User: The target is a Roadblock/LAMTOR2 domain-containing protein from Chloroflexota.

Target sequence: MAQEYRSESLERTLKTLHIAAEGVKASVIVNVDGLLVAAFPPGNEENPHQNPTSSPQVAAMSATLIGLAERTLARLAQGEMQRLLIEGEEGVMIVYPAGRASLAVLAEKNARISHVLYATKRAAAEVMEILGS

Starting minibinder: SSRLEKIEKDEKLQDKYDKKLQKLKELSAEGLKEEAEELLKEVKEDLENGSSSIVIFFKLVMLIVVLEKGKDRGISLDESEEEMKELKKEFDAQ

The two are predicted to dock like this:
Amino acid sequence: MAQEYRSESLERTLKTLHIAAEGVKASVIVNVDGLLVAAFPPGNEENPHQNPTSSPQVAAMSATLIGLAERTLARLAQGEMQRLLIEGEEGVMIVYPAGRASLAVLAEKNARISHVLYATKRAAAEVMEILGS
Amino acid sequence: SSRLEKIEKDEKLQDKYDKKLQKLKELSAEGLKEEAEELLKEVKEDLENGSSSIVIFFKLVMLIVVLEKGKDRGISLDESEEEMKELKKEFDAQ
Repeated sequence: MAQEYRSESLERTLKTLHIAAEGVKASVIVNVDGLLVAAFPPGNEENPHQNPTSSPQVAAMSATLIGLAERTLARLAQGEMQRLLIEGEEGVMIVYPAGRASLAVLAEKNARISHVLYATKRAAAEVMEILGS
Repeated sequence: SSRLEKIEKDEKLQDKYDKKLQKLKELSAEGLKEEAEELLKEVKEDLENGSSSIVIFFKLVMLIVVLEKGKDRGISLDESEEEMKELKKEFDAQ
């Protein structure tokens, strides 16, 4: 009951993000230990091409990037990380902290970045509410 | 860069709509139904009038949230959901 409630709520939060922001290809929620908590499209290990952000290697690299960004900001006295944005030639990876977890989103290069940022921020706030209480 | 300037302008509107989203979470079942109908009308008018795409986007997000909250409460909003999907498709095609 409790685990079913949480995981279903998190997947629905991710699905809503994909519906709201055109051009979102994949999203994943990872905890502080680098474990996948939820993914959309739903993770299935038989078809890893469906959700490239759910690979263990990408999750581990994302956790490392987040930690380094947080330490860098703290050393520079710039406060807590609000978001991380990595722009490549074929798309954009966006990460928002969500309390003790992080929400990572992969969007197409042609996506409307302000829409993706807002939808991701809103989803991260929901993740924080679901996991943080 | 122009990307950063666009993000900064949108943040003021985000705060406005974030506050509206919090109020939506407190609505009754009848209130959710009424809000969905009002948002559909507003989005349709904004699309016809060529309003700012970011404003239309925020209203569509509000509408999606209202429809999901209605489902959580067992309210059938099928007609509103179908109309939202049509308006969203029109918006995304712009």

Expert: All structures and outcomes here are computed predictions, untested by experiment.

User: Does S53P impair binding to the target?

Expert: Yes, predicted binding is impaired. Binder S53, in helix 3, grazes target R112 and H115, while proline grazes only H115. Proline lacks a backbone NH and may unsettle the helix. The starting sequence remains the working design.

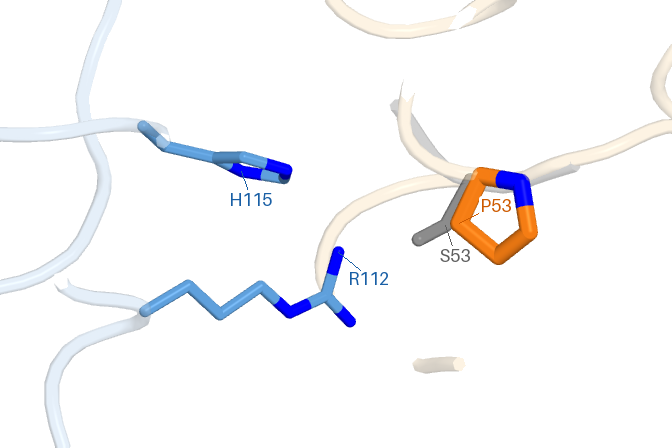
S53P beside target R112 and H115, with the old side chain gray, the new one orange and target residues blue. Dashes in these pictures mark polar contacts in a single prediction; the discussion ignores those that don't recur across predictions.

User: How would S51T change the binder's engagement with the target?

Expert: It leaves predicted engagement about unchanged. Neither side chain makes lasting target contact from this binder loop, so the extra methyl probably matters little. Serine stays.

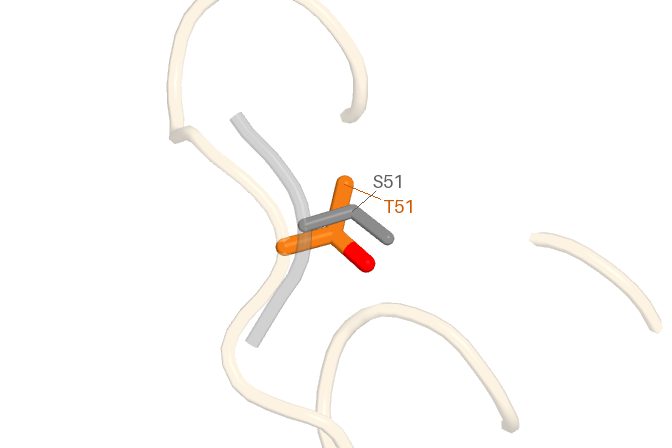
S51T, with no target residue close enough to show.

User: Any binding penalty from D18S?

Expert: Yes, a predicted penalty. Binder D18, in helix 1, hydrogen-bonds to target Y118. Serine only brushes that ring, probably being too short to keep the bond.

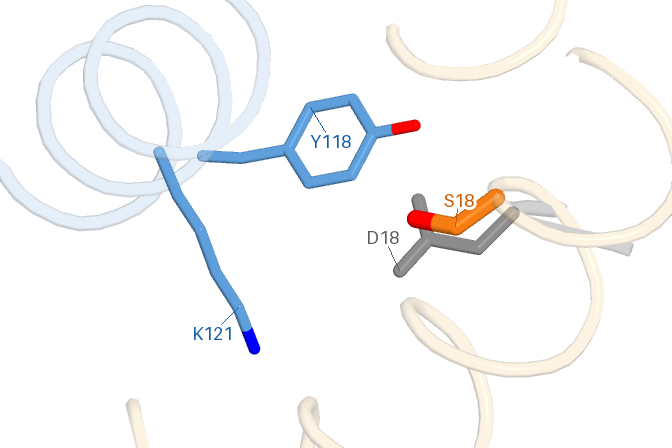
D18S with target Y118 and K121.

User: Were the binder to carry Q22E, how would it fare?

Expert: Likely on par with the working design, which keeps Q22. This helix 1 position has no persistent target contact as either amide or acid.

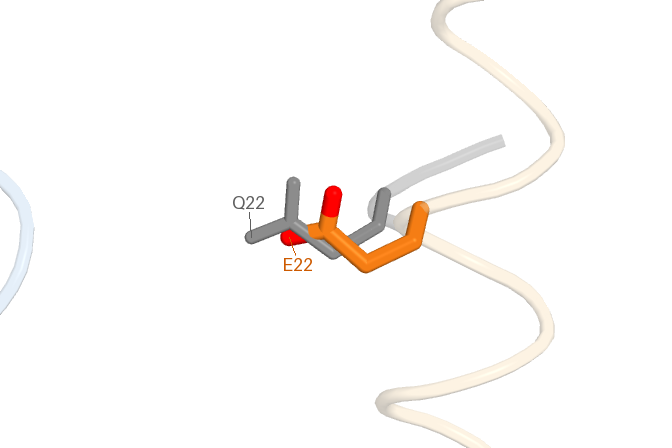
Q22E, with no target residue nearby.

User: True or false: V65T would cost the binder some binding.

Expert: True, binding is predicted to drop. Binder V65, in helix 3, has no stable target contact, yet with threonine the binder cannot be placed reliably. The contacts don't explain this.

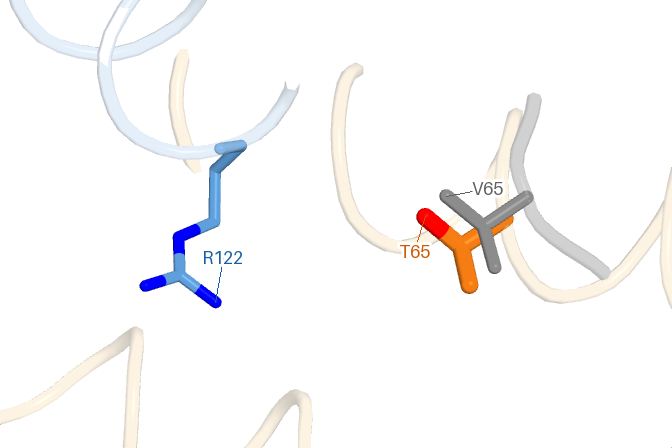
V65T with target R122.

User: Does E8R impair binding?

Expert: No, predicted binding is left about intact. Neither residue holds onto the target from this helix 1 site. Binder F57 gains contact with target A20 without evident benefit, and the binder keeps E8.

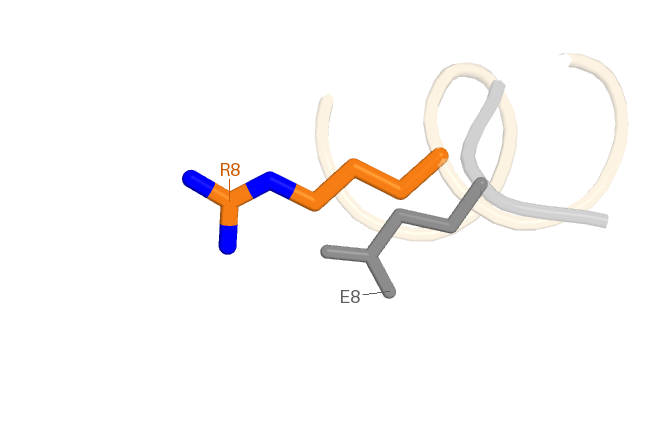
E8R, with no target residue in range.

User: How would E11L change engagement?

Expert: It strengthens modelled engagement. Binder E11, in helix 1, gives up a salt bridge to target R83, and leucine rests against target S114 and L117. Nonpolar packing plausibly suits this patch better than the charge pair.

Other contacts shift too. Binder I7 moves from target L117 to I113, which binder R3 leaves, while binder D10 meets target S114 and binder F57 meets target A20. E11L joins the working design.

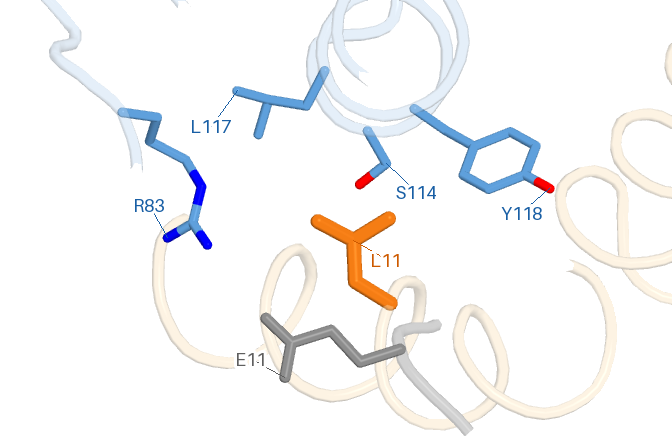
E11L with target R83, S114, L117 and Y118.

User: Any binding penalty from Y17D?

Expert: Yes, a large predicted one. Binder Y17, in helix 1, only skims target Y118, but aspartate leaves no dependable bound arrangement. The ring may support the binder's own fold in a way a small acid cannot.

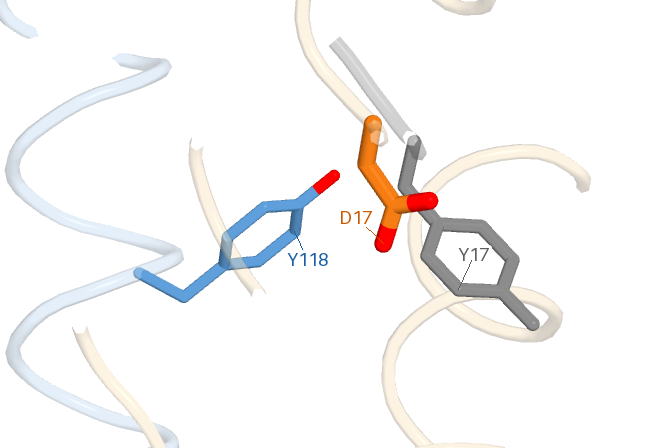
Y17D with target Y118.

User: With D92E, how would the binder compare with the working design?

Expert: Likely on par. Either acid in helix 4 lies against target E22, so the like-charge pairing persists. Binder K88 trades a hydrogen bond to the backbone of target A20 for packing against target I19. The substitution is not kept.

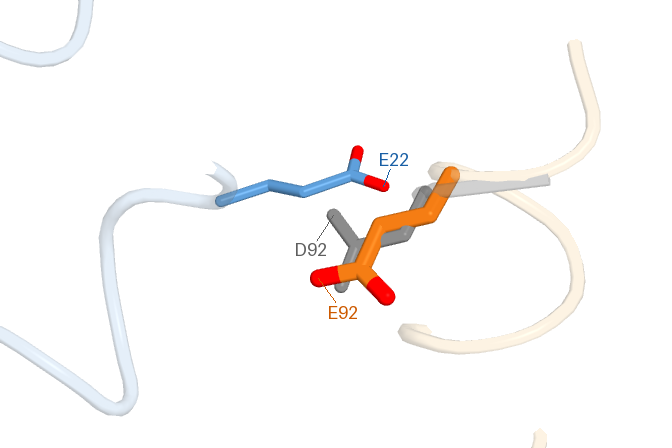
D92E with target E22.

User: True or false: F57Y would cost some binding.

Expert: True, and the predicted loss is large. Binder F57, in helix 3, nestles among target A20, A21, H115 and Y118. Tyrosine hydrogen-bonds to the A20 and H115 backbones but loses A21, and binder L11 leaves target S114. The new bonds may not repay the cost of burying a hydroxyl in a snug pocket.

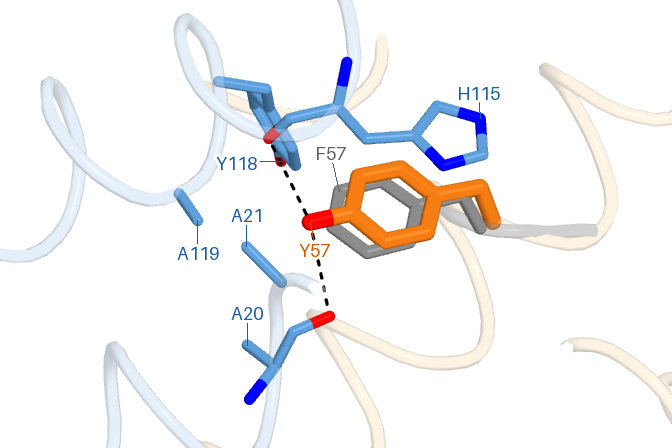
F57Y with target A20, A21, H115, Y118 and A119.

User: Does F57N impair binding?

Expert: Yes, severely, according to the prediction. With the ring gone, no reliable complex emerges. Asparagine is smaller and polar, so both steps at this position suggest a pocket suited to phenylalanine's size and nonpolar surface.

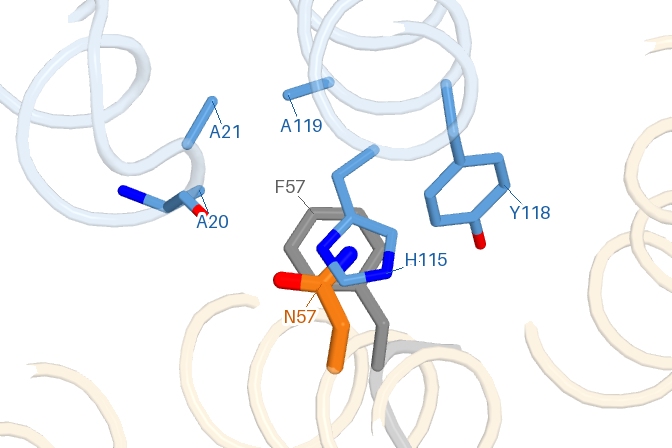
F57N with target A20, A21, H115, Y118 and A119.

User: How would D18T change engagement?

Expert: It greatly weakens predicted engagement. In the working design, binder D18 hydrogen-bonds to target Y118 and forms a salt bridge with target K121. Threonine merely grazes Y118. Binder D15 picks up K121, but binder L11 loses target S114 and binder K25 nears the similarly charged target R122. Like serine, threonine seems a poor substitute for the carboxylate.

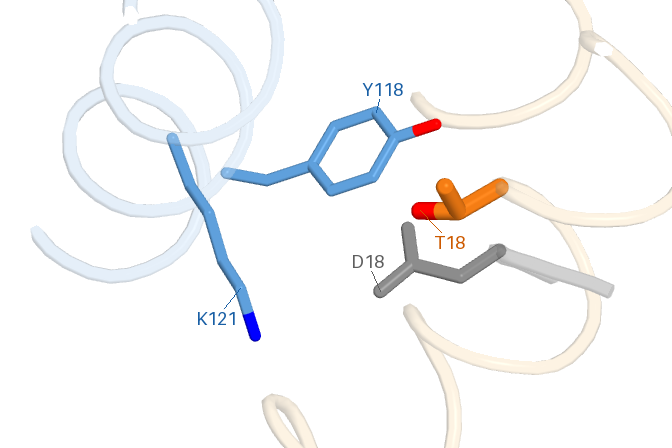
D18T with target Y118 and K121.

User: Any binding penalty from I54M?

Expert: Yes, a computed penalty. Binder I54, in helix 3, lightly touches target S114 and H115, and methionine packs against both. However, binder I7 loses target I113, and binder L11 loses target S114 and L117. The longer chain may nudge helix 1 away.

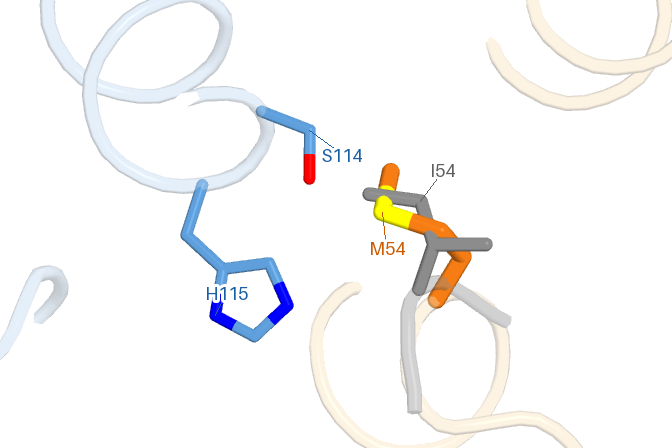
I54M with target S114 and H115.

User: Were the binder to carry S53R, how would it fare?

Expert: Likely far worse than the working design. Where serine skims target R112 and H115, arginine presses against R112, and binder F57 loses target A21. Repulsion between the positive charges is a plausible cause.

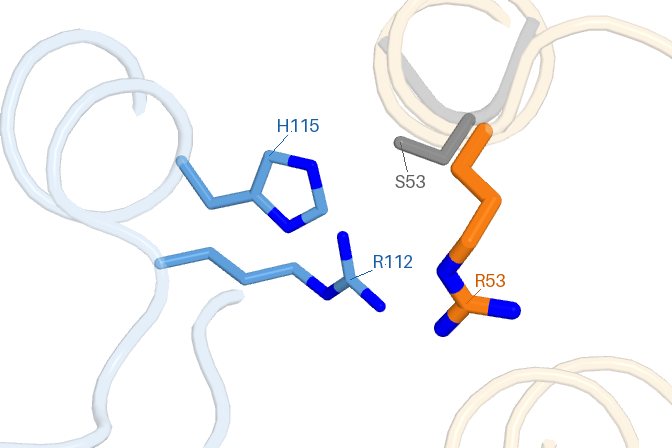
S53R with target R112 and H115.

User: True or false: E68A would cost some binding.

Expert: True, much of the predicted binding is lost. Binder E68, in helix 3, lies against target T16 and hydrogen-bonds to it, despite sitting near the acidic target E126. With alanine, the binder's placement becomes uncertain, suggesting that the long polar side chain helps anchor this edge.

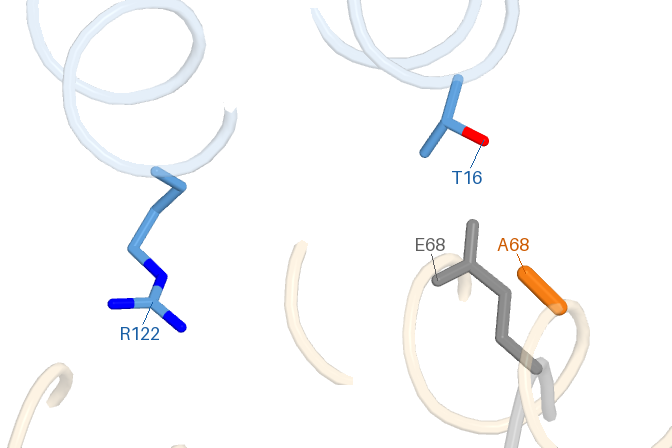
E68A with target T16 and R122.

User: Does L21I impair binding?

Expert: No, it improves predicted binding. Both side chains rest on target R122 from helix 1. Binder D18 gains packing against target Y118, although binder K25 approaches R122 and binder F57 loses target A21. Isoleucine's branching may adjust how the helix sits, but the contacts give no clear reason. The working design now carries E11L and L21I.

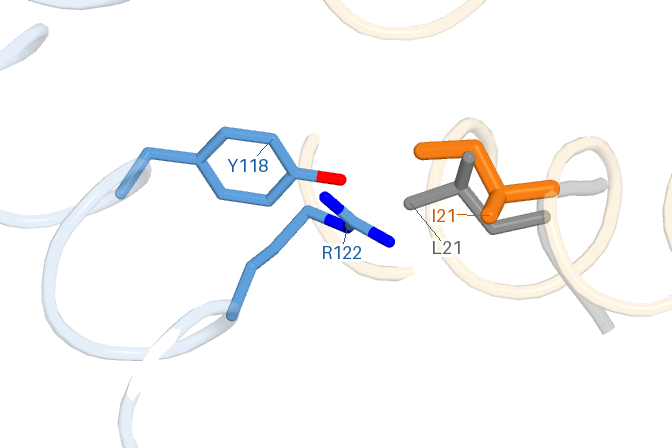
L21I with target Y118 and R122.

User: How would F58L change engagement?

Expert: It sharply weakens computed engagement. Leucine, like phenylalanine, meets target Y118 from helix 3, but binder L11 loses target S114 and binder F57 loses target A20. The broader ring may brace the surrounding interface.

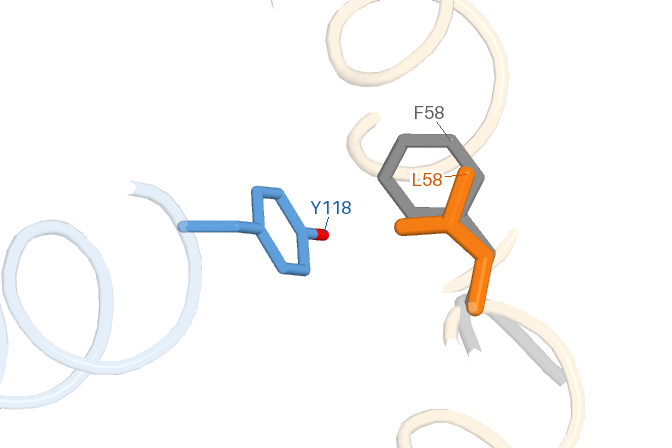
F58L with target Y118.

User: Any binding penalty from V65T in the current working design?

Expert: None; it's a predicted bonus. Binder V65 now brushes target R122, while threonine has no lasting target contact. Binder I7 regains target L117, and binder D15 and K25 form salt bridges with target K121 and E129, respectively. Binder E68 loses its hydrogen bond to target T16 but escapes the like charge of target E126.

The effect looks indirect. Since the same substitution hurts the starting design, its value apparently depends on E11L, L21I or both. V65T joins the working design.

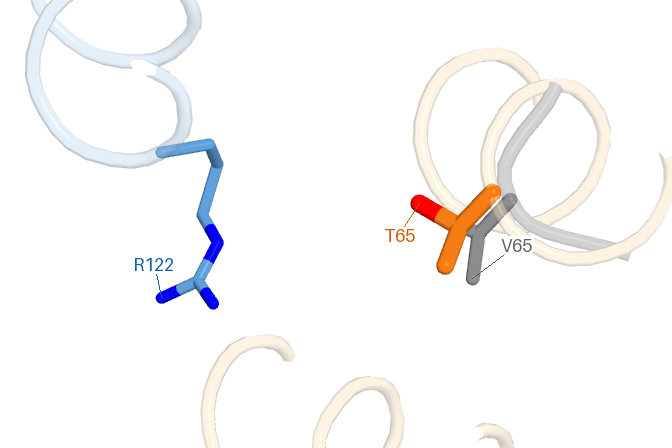
V65T with target R122.

User: Were the binder to carry Q14R, how would it fare?

Expert: Likely far worse than the working design. Binder Q14, in helix 1, lies on target Y118 and hydrogen-bonds to target K121. Arginine keeps Y118 but brings positive charge near target R83 and K121, probably repelling them. Binder D15 and D18 lose their salt bridges to K121, and binder K25 loses its bridge to target E129. New contacts from binder R3 to target K109 and I113, and from binder D18 to Y118, don't compensate.

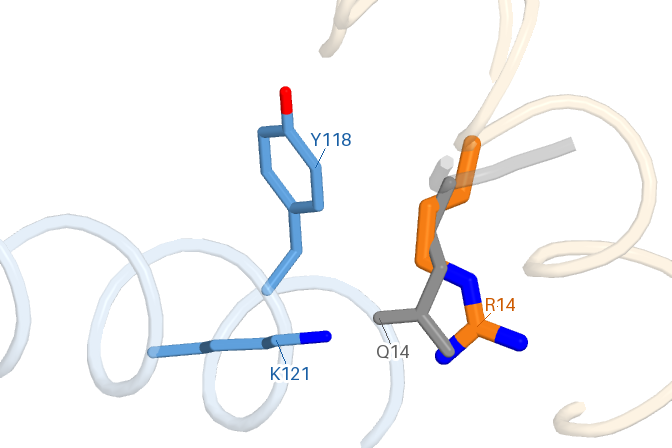
Q14R with target Y118 and K121.

User: Which design comes out best overall?

Expert: The one carrying E11L, L21I and V65T, which is predicted to bind far better than the start, with a confidently modelled interface.

Final sequence: SSRLEKIEKDLKLQDKYDKKIQKLKELSAEGLKEEAEELLKEVKEDLENGSSSIVIFFKLVMLITVLEKGKDRGISLDESEEEMKELKKEFDAQ

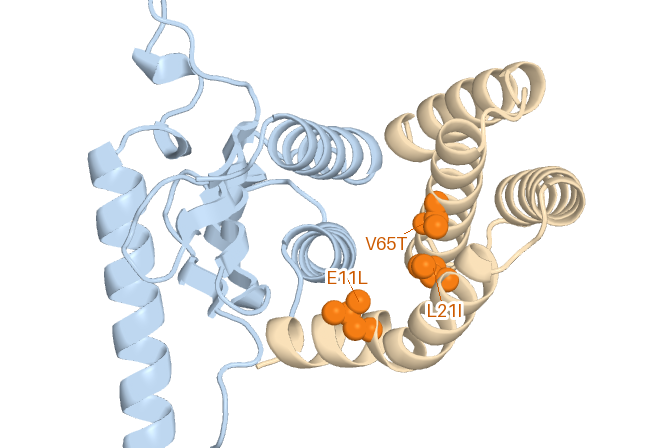
The final complex, with the target pale blue, the binder pale orange and the side chains changed by E11L, L21I and V65T as orange spheres.

User: What does this target want from a binder?

Expert: The predictions favor a nonpolar center on binder helix 3, with F57 among target A20, A21, H115, Y118 and A119, and binder F58 against target Y118. Binder V61, I64 and, from helix 4, F91 extend that packing, though no step varies them.

On binder helix 1, they favor leucine at 11 against target S114 and L117, and isoleucine at 21 against target R122. Around target Y118 and K121, they favor a neutral amide at binder 14 and a carboxylate at 18. Binder E68 is best kept, and in the final model it joins binder D72 in pairing with target R12. Binder Y17 is worth keeping despite little contact, and threonine at 65 helps only in the later background.

They disfavor positive charge facing target R83, R112 or K121. On the binder, they also disfavor polar groups at 57, leucine at 58, methionine at 54, proline at 53 and short hydroxyl side chains at 18.